Interviewer: What is the target?

Designer: Ribosomal protein L30e, from the 50S subunit of Candidatus Thermoplasmatota. The site spans helices, strands and the loops between them.

Interviewer: The target sequence is: MEEQELLRELRRAAESGRITIGLRTTRKALKRGELRLIIAASNCPDEELISKEEIEGVKVIRVSRRNTDLGAFIGKPFPVSVVGIVDPGNSKILQVAGVS

The starting antibody Fv, numbered sequentially along each chain, is: VH: EVQLVESGAEVKKPGASVKVSCKASGYTGIELPFHWVRQAPGQRLEWMGWISSINGLIKYSQKFQDRVTITRDTSASTAYMELSSLRSEDTAIYYCARQVASRGPGYYTGKEGRMEYWGQGTLVTVSS VL: QSALTQPASVSGSPGQSITISCTGTSSNIGYDDDVSWFQQHPGKAPKLMLYDVSKRASGVSSRFSGSKSGNTASLTISGLQAEDEADYYCSSEDEDARNVFGGGTKLTVL

Computed backbone of the complex, before any changes:
């Protein structure tokens, strides 16, 4: 899986789909069974998200981008430590991430 | 138009099991969990559990977890609730309910979870 | 034990405002803003009126409003009308994503 392609598809998901941003909202959606994928910044403060490849049946991908870069990449003027995918929209993010 | 259609009324003996179905139609948004809620005659609503349409995660009420099994058939947009070891106090109307989030660009805030769509209810009568 | 506490009944006259309380714990109502209110007329399925404490469901009159302070949520109905006579239930999602309903409140319009 190529990280640059994943991040490109994340931008498409942010533009055409439905995503969570931030740790609190993403963790809440995880508990509710509403997530298909989690993407964590390299400096995400959540120990479970930086150490595991899967949580409660949801794949976790840690990217090399810091939270400031991840935020800017999805068009936010603030740092974003974690993003969750609820609806991929027109993106291929689930395919690129290897989520069936 | 969103509709939830449940299976028909059932009469059961104590010790039997019942399986109620809930078929969803008319959805144009993100399909979120199916909830099961029951109401005995003259009594309050009791939440029994939900199943995710997205990843199959299930949460059960602690009261029912030993006797209830919730399943789904995503190809048919249908959820099922099976209650085993029936007792007379299980006589109730069993509702399915579902929440939906609109499709399209946006951020999921966790503030869109709602049980807006309800089935018509399935009466299960347990008598000896 | 897990039921949210509501008054058993509330009454009001047409045109008045009434408030129904719903008290839970820090693990449900006090945890987050996952509080909903349902109206139920006899023989009918519940109807969602409010969600996320104060957001009105589609088609619900602005006469219905909601609020929360600490572990207590409130439903206020202003300009009370005869068709408002029904049972009202609150619900909350707890910190483990389980749901709990209140015991219900019978609203009588006199």
């Amino acid at each position: 899986m190529e990280e640059q392609e994943l991040l490109r598809e994340l931008r498409r998901a942010a533009e055409s789909g439905r995503i969570t941003i931030g740790l609190r909202t993403t963790r809440k959606a995880l508990k509710r069974g509403e997530l298909r994928l989690i993407i964590a910044a390299s400096n995400c403060p959540d120990e479970e998200l930086i150490s595991k490849e899967e949580i409660e049946g949801v794949k976790v991908i840690r990217v090399s981008r810091r939270n400031t870069d991840l935020g800017a990449f999805i068009g936010k003027p603030f740092p974003v430590s974690v993003v969750g995918i609820v609806d991929p929209g027109n993106s291929k993010i689930l395919q690129v991430a290897g989520v069936s | 138009e969103v509709q939830l259609v449940e299976s028909g009324a059932e009469v059961k003996k104590p010790g039997a099991s019942v399986k109620v179905s809930c078929k969803a139609s008319g959805y144009t948004g993100i399909e979120l969990p199916f909830h099961w809620v029951r109401q005995a005659p003259g009594q309050r609503l009791e939440w029994m559990g939900w199943i995710s349409s997205i990843n199959g995660l299930i949460k059960y009420s602690q009261k029912f977890q030993d006797r209830v099994t919730i399943t789904r058939d995503t190809s048919a947009s249908t959820a099922y609730m099976e209650l085993s070891s029936l007792r007379s106090e299980d006589t109730a109307i069993y509702y399915c309910a579902r929440q939906v989030a609109s499709r399209g660009p946006g951020y999921y805030t966790g503030k869109e979870g709602r049980m807006e769509y309800w089935g018509q209810g399935t009466l299960v009568t347990v008598s000896s | 034990q897990s039921a949210l506490t509501q008054p058993a009944s509330v009454s009001g006259s047409p045109g008045q405002s009434i408030t129904i309380s719903c008290t839970g714990t820090s693990s449900n109502i006090g945890y987050d803003d996952d509080v909903s209110w349902f109206q139920q007329h006899p023989g009918k399925a519940p109807k969602l009126m409010l969600y996320d404490v104060s957001k009105r469901a589609s088609g619900v009159s602005s006469r219905f409003s909601g609020s929360k302070s600490g572990n207590t949520a409130s439903l206020t109905i202003s300009g009370l009308q005869a068709e408002d006579e029904a049972d009202y239930y609150c619900s909350s999602e707890d910190e483990d994503a389980r749901n709990v309903f209140g015991g219900g409140t019978k609203l009588t319009v006199l």

Where does the evidence come from?

Designer: Structures and binding changes alike are computed, not measured. Each step is compared with the reference, the leading design at that point.

Interviewer: What do heavy-chain S102F, G106R and Y108D do in CDR-H3?

Designer: The modelled interface deteriorates sharply. Aspartate loses the tyrosine's broad contacts, including target T20, E34 and V86. Arginine puts positive charge beside target R18, and phenylalanine loses a backbone hydrogen bond to it. Any of these could contribute.

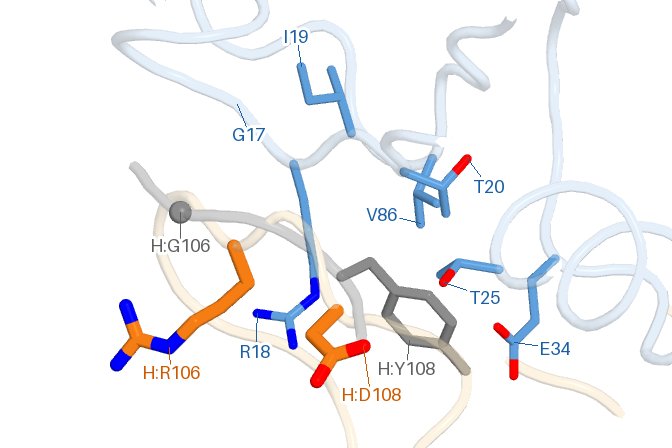
Heavy-chain Y108D and G106R near target R18, I19 and E34, with old side chains gray, new ones orange and target residues blue. In every panel, a dashed line is a polar contact in that particular model; the text goes by what most predictions agree on, which may be fewer bonds.

Interviewer: And heavy-chain A101L and G113A in CDR-H3, with light-chain D34Y in CDR-L1?

Designer: They come out ahead in the prediction and form the new reference. Light-chain Y34 trades salt bridges with target K28 and R32 for packing and a hydrogen bond with R32. Neither heavy-chain newcomer holds a lasting contact, although heavy-chain R114 gains a salt bridge to target E34. The credit cannot be divided.

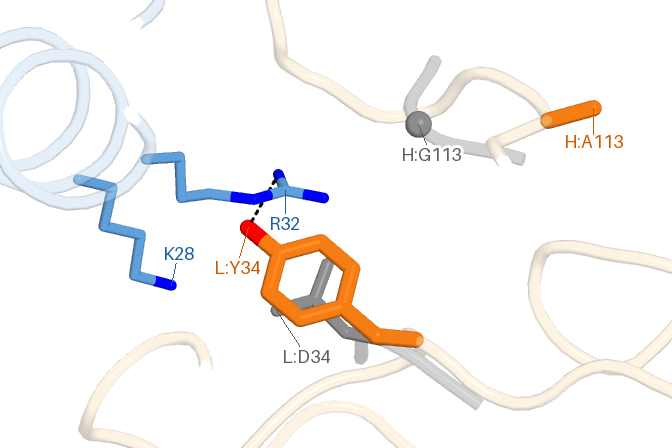
Light-chain D34Y and heavy-chain G113A with target K28 and R32.

Interviewer: What about heavy-chain R114K with light-chain D32P and A97L?

Designer: That falls far behind in the prediction. Leucine in CDR-L3 reaches target K28, but proline in CDR-L1 loses the salt bridge to it, and lysine loses the one to target E34. Extra packing apparently cannot cover those losses.

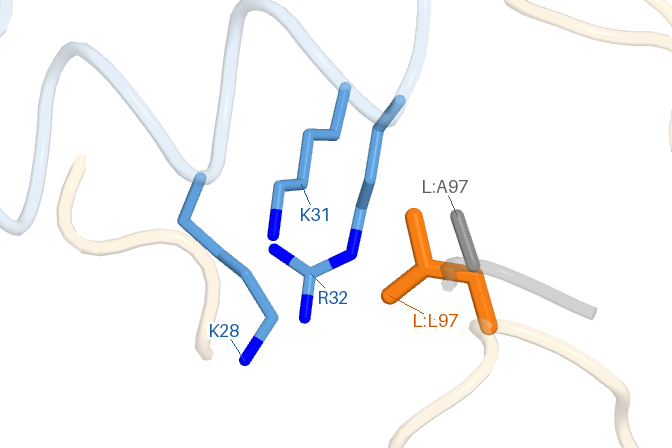
Light-chain A97L with target K28, K31 and R32.

Interviewer: Heavy-chain Y108T alone?

Designer: The modelled interface deteriorates. Threonine keeps the backbone pairing with target I19 but loses the ring's packing against T20, E34 and V86 and its hydrogen bond to E34. That suggests the side chain itself matters.

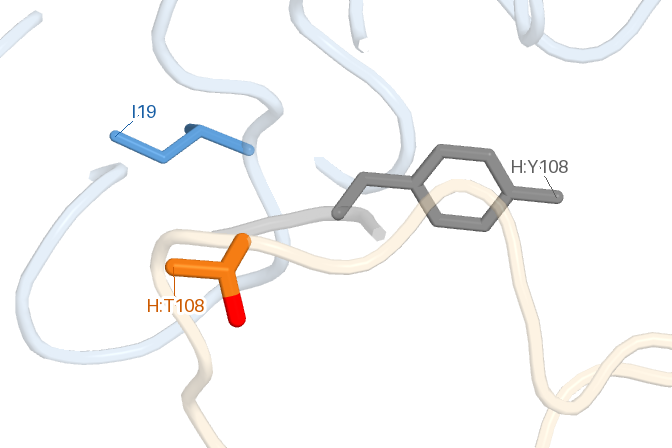
Heavy-chain Y108T near target I19, with the old binder laid onto the new pose.

Interviewer: How do heavy-chain I30N, N55K and Y108R fare?

Designer: They come out far behind, and the model cannot place the binder reliably, so the new contacts are unknown. The replaced residues supported three areas: I30 in CDR-H1 met target R18 and D87, N55 in CDR-H2 met target G33 and L35, and Y108 lay across T20, E34 and V86.

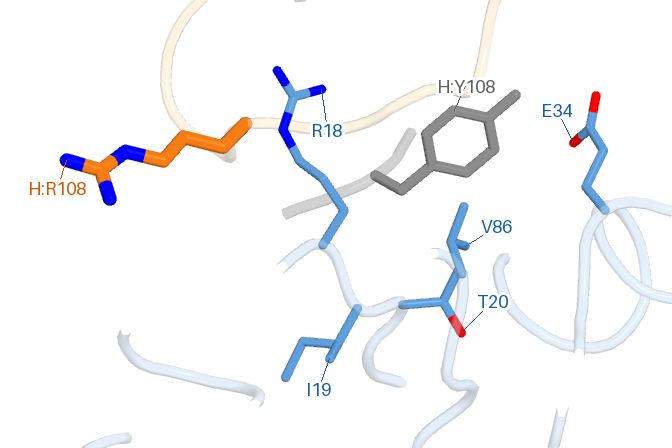
Heavy-chain Y108R laid onto the earlier design's pose, near target T20, E34 and V86.

Interviewer: And heavy-chain N55T by itself?

Designer: It trails the reference in the prediction. Asparagine rests against target G33 and hydrogen-bonds to the L35 backbone, whereas threonine touches G57 instead. Losing hold of the G33 loop probably explains the decline.

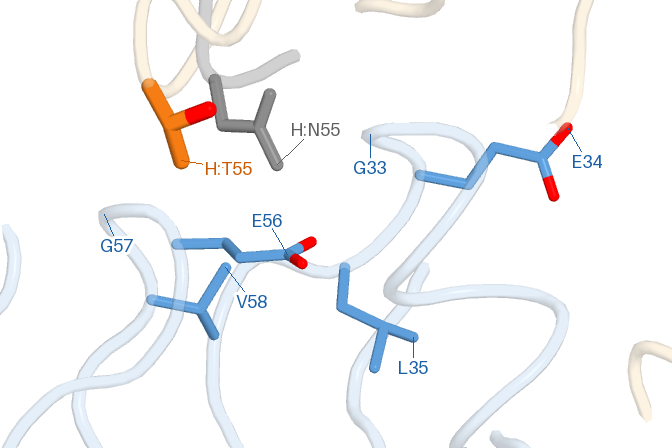
Heavy-chain N55T with target G33, L35 and G57.

Interviewer: What happens with heavy-chain S52T, G110A and R114K?

Designer: The modelled interface deteriorates greatly. Threonine in CDR-H2 loses serine's hydrogen bond to the target G33 backbone. In CDR-H3, alanine loses glycine's backbone bond to target R32, and lysine loses the E34 salt bridge. Even conservative substitutions can disturb polar geometry.

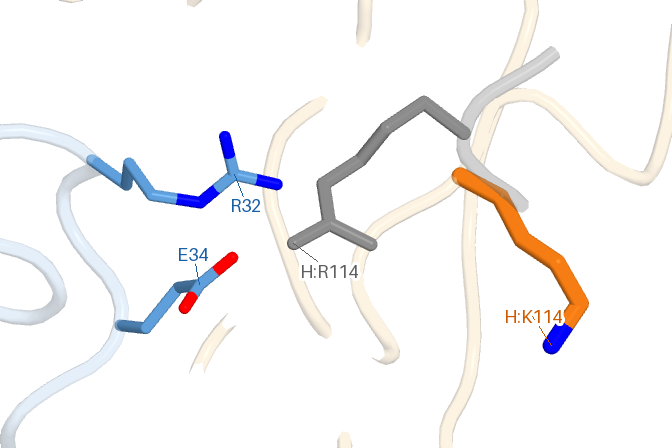
Heavy-chain R114K with target R32 and E34.

Interviewer: Heavy-chain N55P and Y107W, with light-chain D32E?

Designer: This step comes out behind. Glutamate adds a predicted salt bridge to target R24, but proline gives up the G33 and L35 contacts. Tryptophan in CDR-H3 still meets target I21 and K76, while losing I19 and the hydrogen bond to K76.

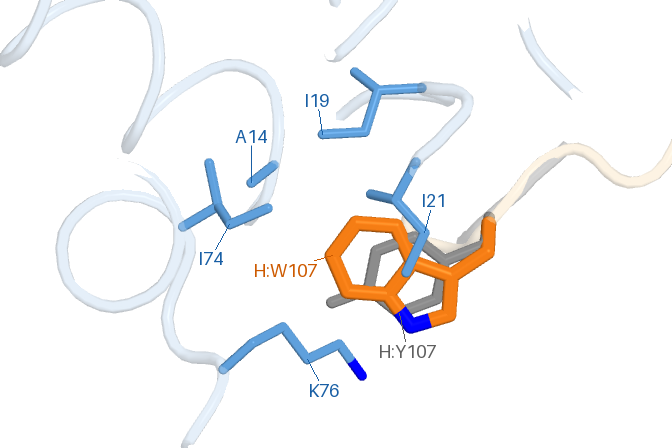
Heavy-chain Y107W with target I19, I21 and K76.

Interviewer: What of heavy-chain L32H, R103N and Y108K?

Designer: The modelled interface deteriorates. Lysine covers much of the tyrosine's patch and forms a salt bridge with target E34, but asparagine drops the CDR-H3 salt bridge to D87, a plausible cost. Histidine in CDR-H1 only grazes target E34, as leucine does.

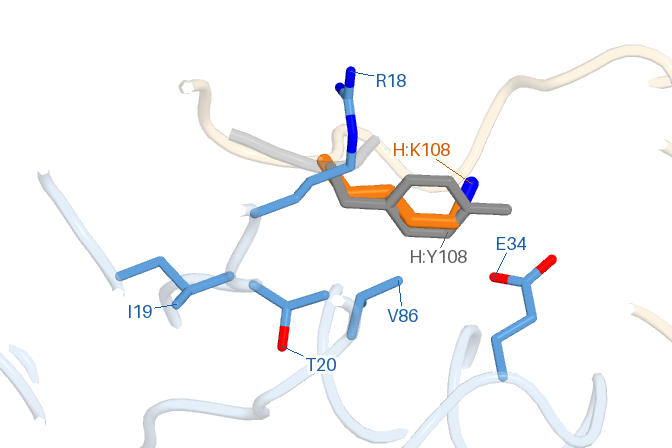
Heavy-chain Y108K with target T20, E34 and V86.

Interviewer: Heavy-chain Y107L and R114K, with light-chain D32Q?

Designer: The prediction puts them behind. Leucine keeps target I19 and I21 but loses K76. Lysine no longer pairs with target E34, and neutral glutamine reduces the K28 salt bridge to a hydrogen bond. Weaker charge pairing may be responsible.

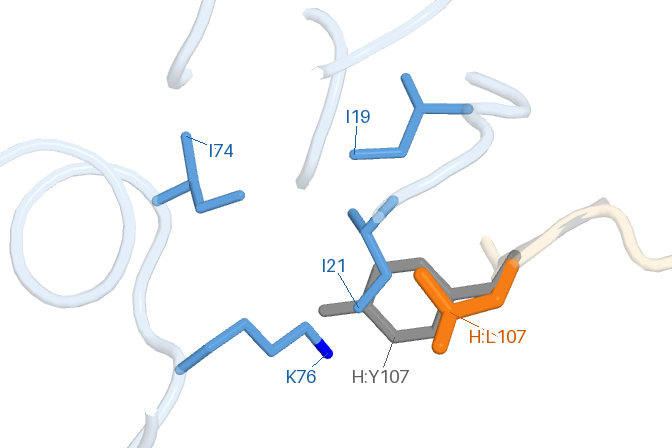
Heavy-chain Y107L with target I19, I21 and K76.

Interviewer: And heavy-chain L57P, S102G and P105Y?

Designer: A large deterioration follows in the modelled interface. Proline in CDR-H2 only brushes target G33, where leucine sat snugly. In CDR-H3, glycine keeps the backbone bond to target R18 and tyrosine adds E15, but heavy-chain G104 loses its R18 bond. Moving prolines and adding glycine may reshape both loops.

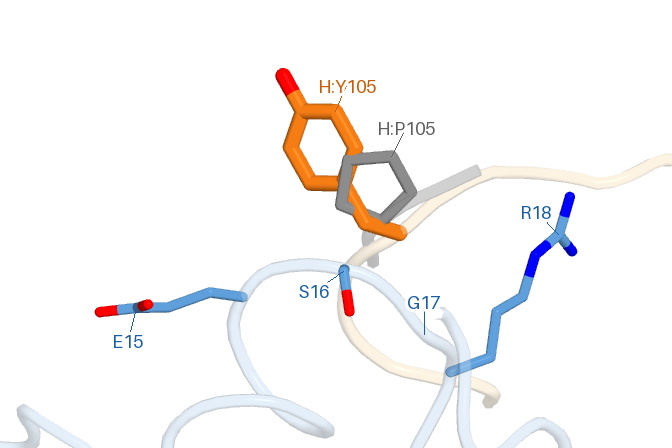
Heavy-chain P105Y with target E15, S16 and R18.

Interviewer: What does heavy-chain G106L do alone?

Designer: It lands far behind in the prediction. Glycine's backbone hydrogen-bonds to the backbones of target G17 and I19. Leucine loses both bonds and leans against R18. As with the earlier arginine, a side chain seems to obstruct that close approach.

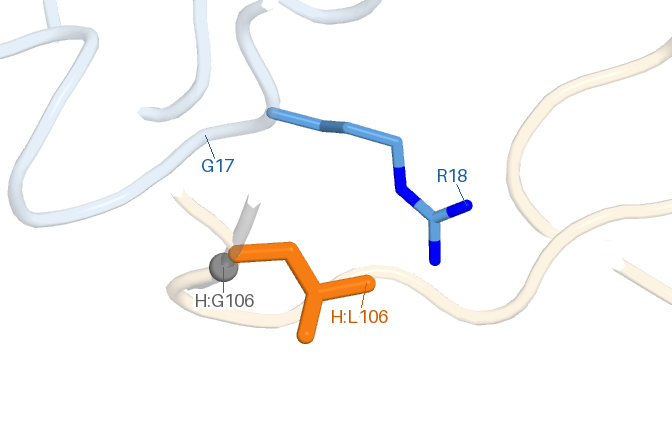
Heavy-chain G106L with target G17 and R18.

Interviewer: And heavy-chain P33A, in CDR-H1?

Designer: The modelled interface improves greatly, making this the reference. Direct contacts do not explain it: proline only skims target R32, and alanine has no persistent partner. Removing the ring may let neighboring loops settle, since heavy-chain I54 gains target L35 and heavy-chain N55 gains a bond to the G33 backbone. The heavy-chain R114 salt bridge disappears, so it looks dispensable.

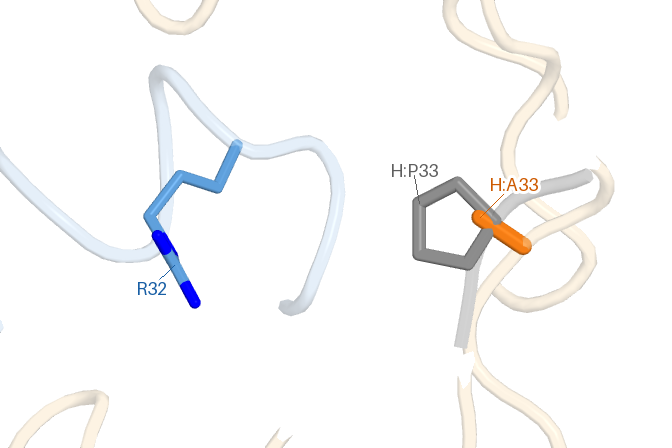
Heavy-chain P33A with target R32.

Interviewer: How about heavy-chain I54R, L57W and Y108K?

Designer: They come out far behind in the prediction. In CDR-H2, arginine gains a salt bridge to target D87, and tryptophan reaches K31 and E56. However, lysine retains none of the tyrosine's contacts, and heavy-chain G106 and G110 each lose a backbone bond. The gains seem to come at CDR-H3's expense.

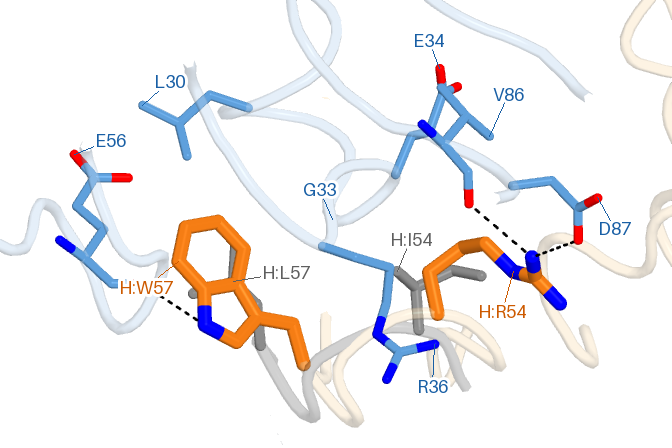
Heavy-chain I54R and L57W with target G33, E56 and D87.

Interviewer: Heavy-chain N55K, K59F and Y107L?

Designer: The prediction is about level, and the reference stays. Unlike the earlier threonine, lysine keeps hold of target G33, and it reaches G57 and V58. Phenylalanine in CDR-H2 settles against target R32, while leucine loses K76 but gains I19 and a backbone bond to R18. Gains and losses may cancel.

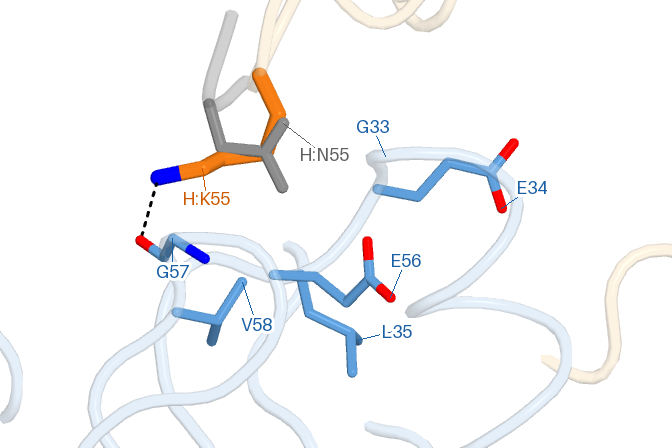
Heavy-chain N55K with target G33, G57 and V58.

Interviewer: And heavy-chain S52G, I54P and P105S?

Designer: The modelled interface deteriorates markedly. Glycine loses the hydrogen bond to target G33, proline loses L35, and heavy-chain N55 loses its bonds to both. Serine adds target E15, which apparently cannot offset the loosened CDR-H2.

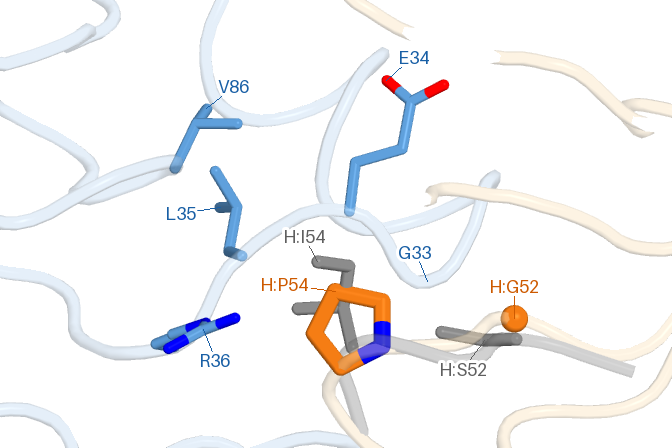
Heavy-chain I54P and S52G with target G33, L35 and R36.

Interviewer: Which design leads overall?

Designer: The one carrying heavy-chain P33A, A101L and G113A with light-chain D34Y. It comes out far ahead of the start, with a confidently predicted interface. Its sequence is: VH: EVQLVESGAEVKKPGASVKVSCKASGYTGIELAFHWVRQAPGQRLEWMGWISSINGLIKYSQKFQDRVTITRDTSASTAYMELSSLRSEDTAIYYCARQVLSRGPGYYTGKEARMEYWGQGTLVTVSS VL: QSALTQPASVSGSPGQSITISCTGTSSNIGYDDYVSWFQQHPGKAPKLMLYDVSKRASGVSSRFSGSKSGNTASLTISGLQAEDEADYYCSSEDEDARNVFGGGTKLTVL

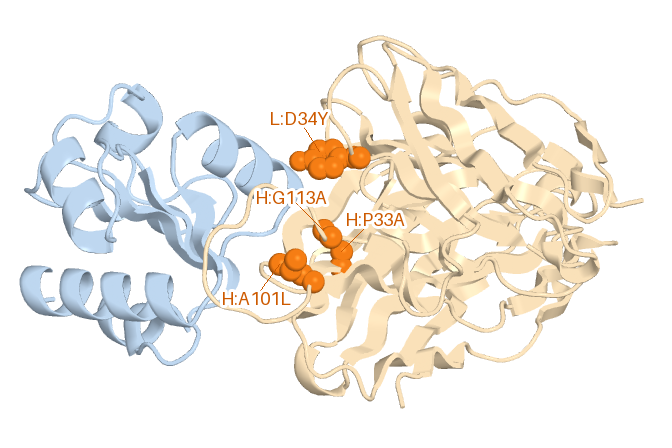
The final complex, target pale blue and binder pale orange, with side chains that differ from the start as orange spheres.

Interviewer: What does this target want from a binder?

Designer: The predictions favor a CDR-H3 that pairs backbone to backbone with target G17 and I19, using glycine at heavy-chain 106 and tyrosine at 108 to cover target T20, E34 and V86. They favor small polar residues, heavy-chain S52 and N55, against the target G33 loop, with hydrophobic I54 alongside and alanine rather than proline at heavy-chain 33.

With less certainty, since these changed only in groups, they favor heavy-chain R103 opposite target D87, an acid at light-chain 32 opposite target K28, and light-chain Y34 against target R32. Avoid bulk at heavy-chain 106, shrinking heavy-chain Y108, prolines in CDR-H2, and new peripheral contacts that sacrifice the backbone hydrogen bonds.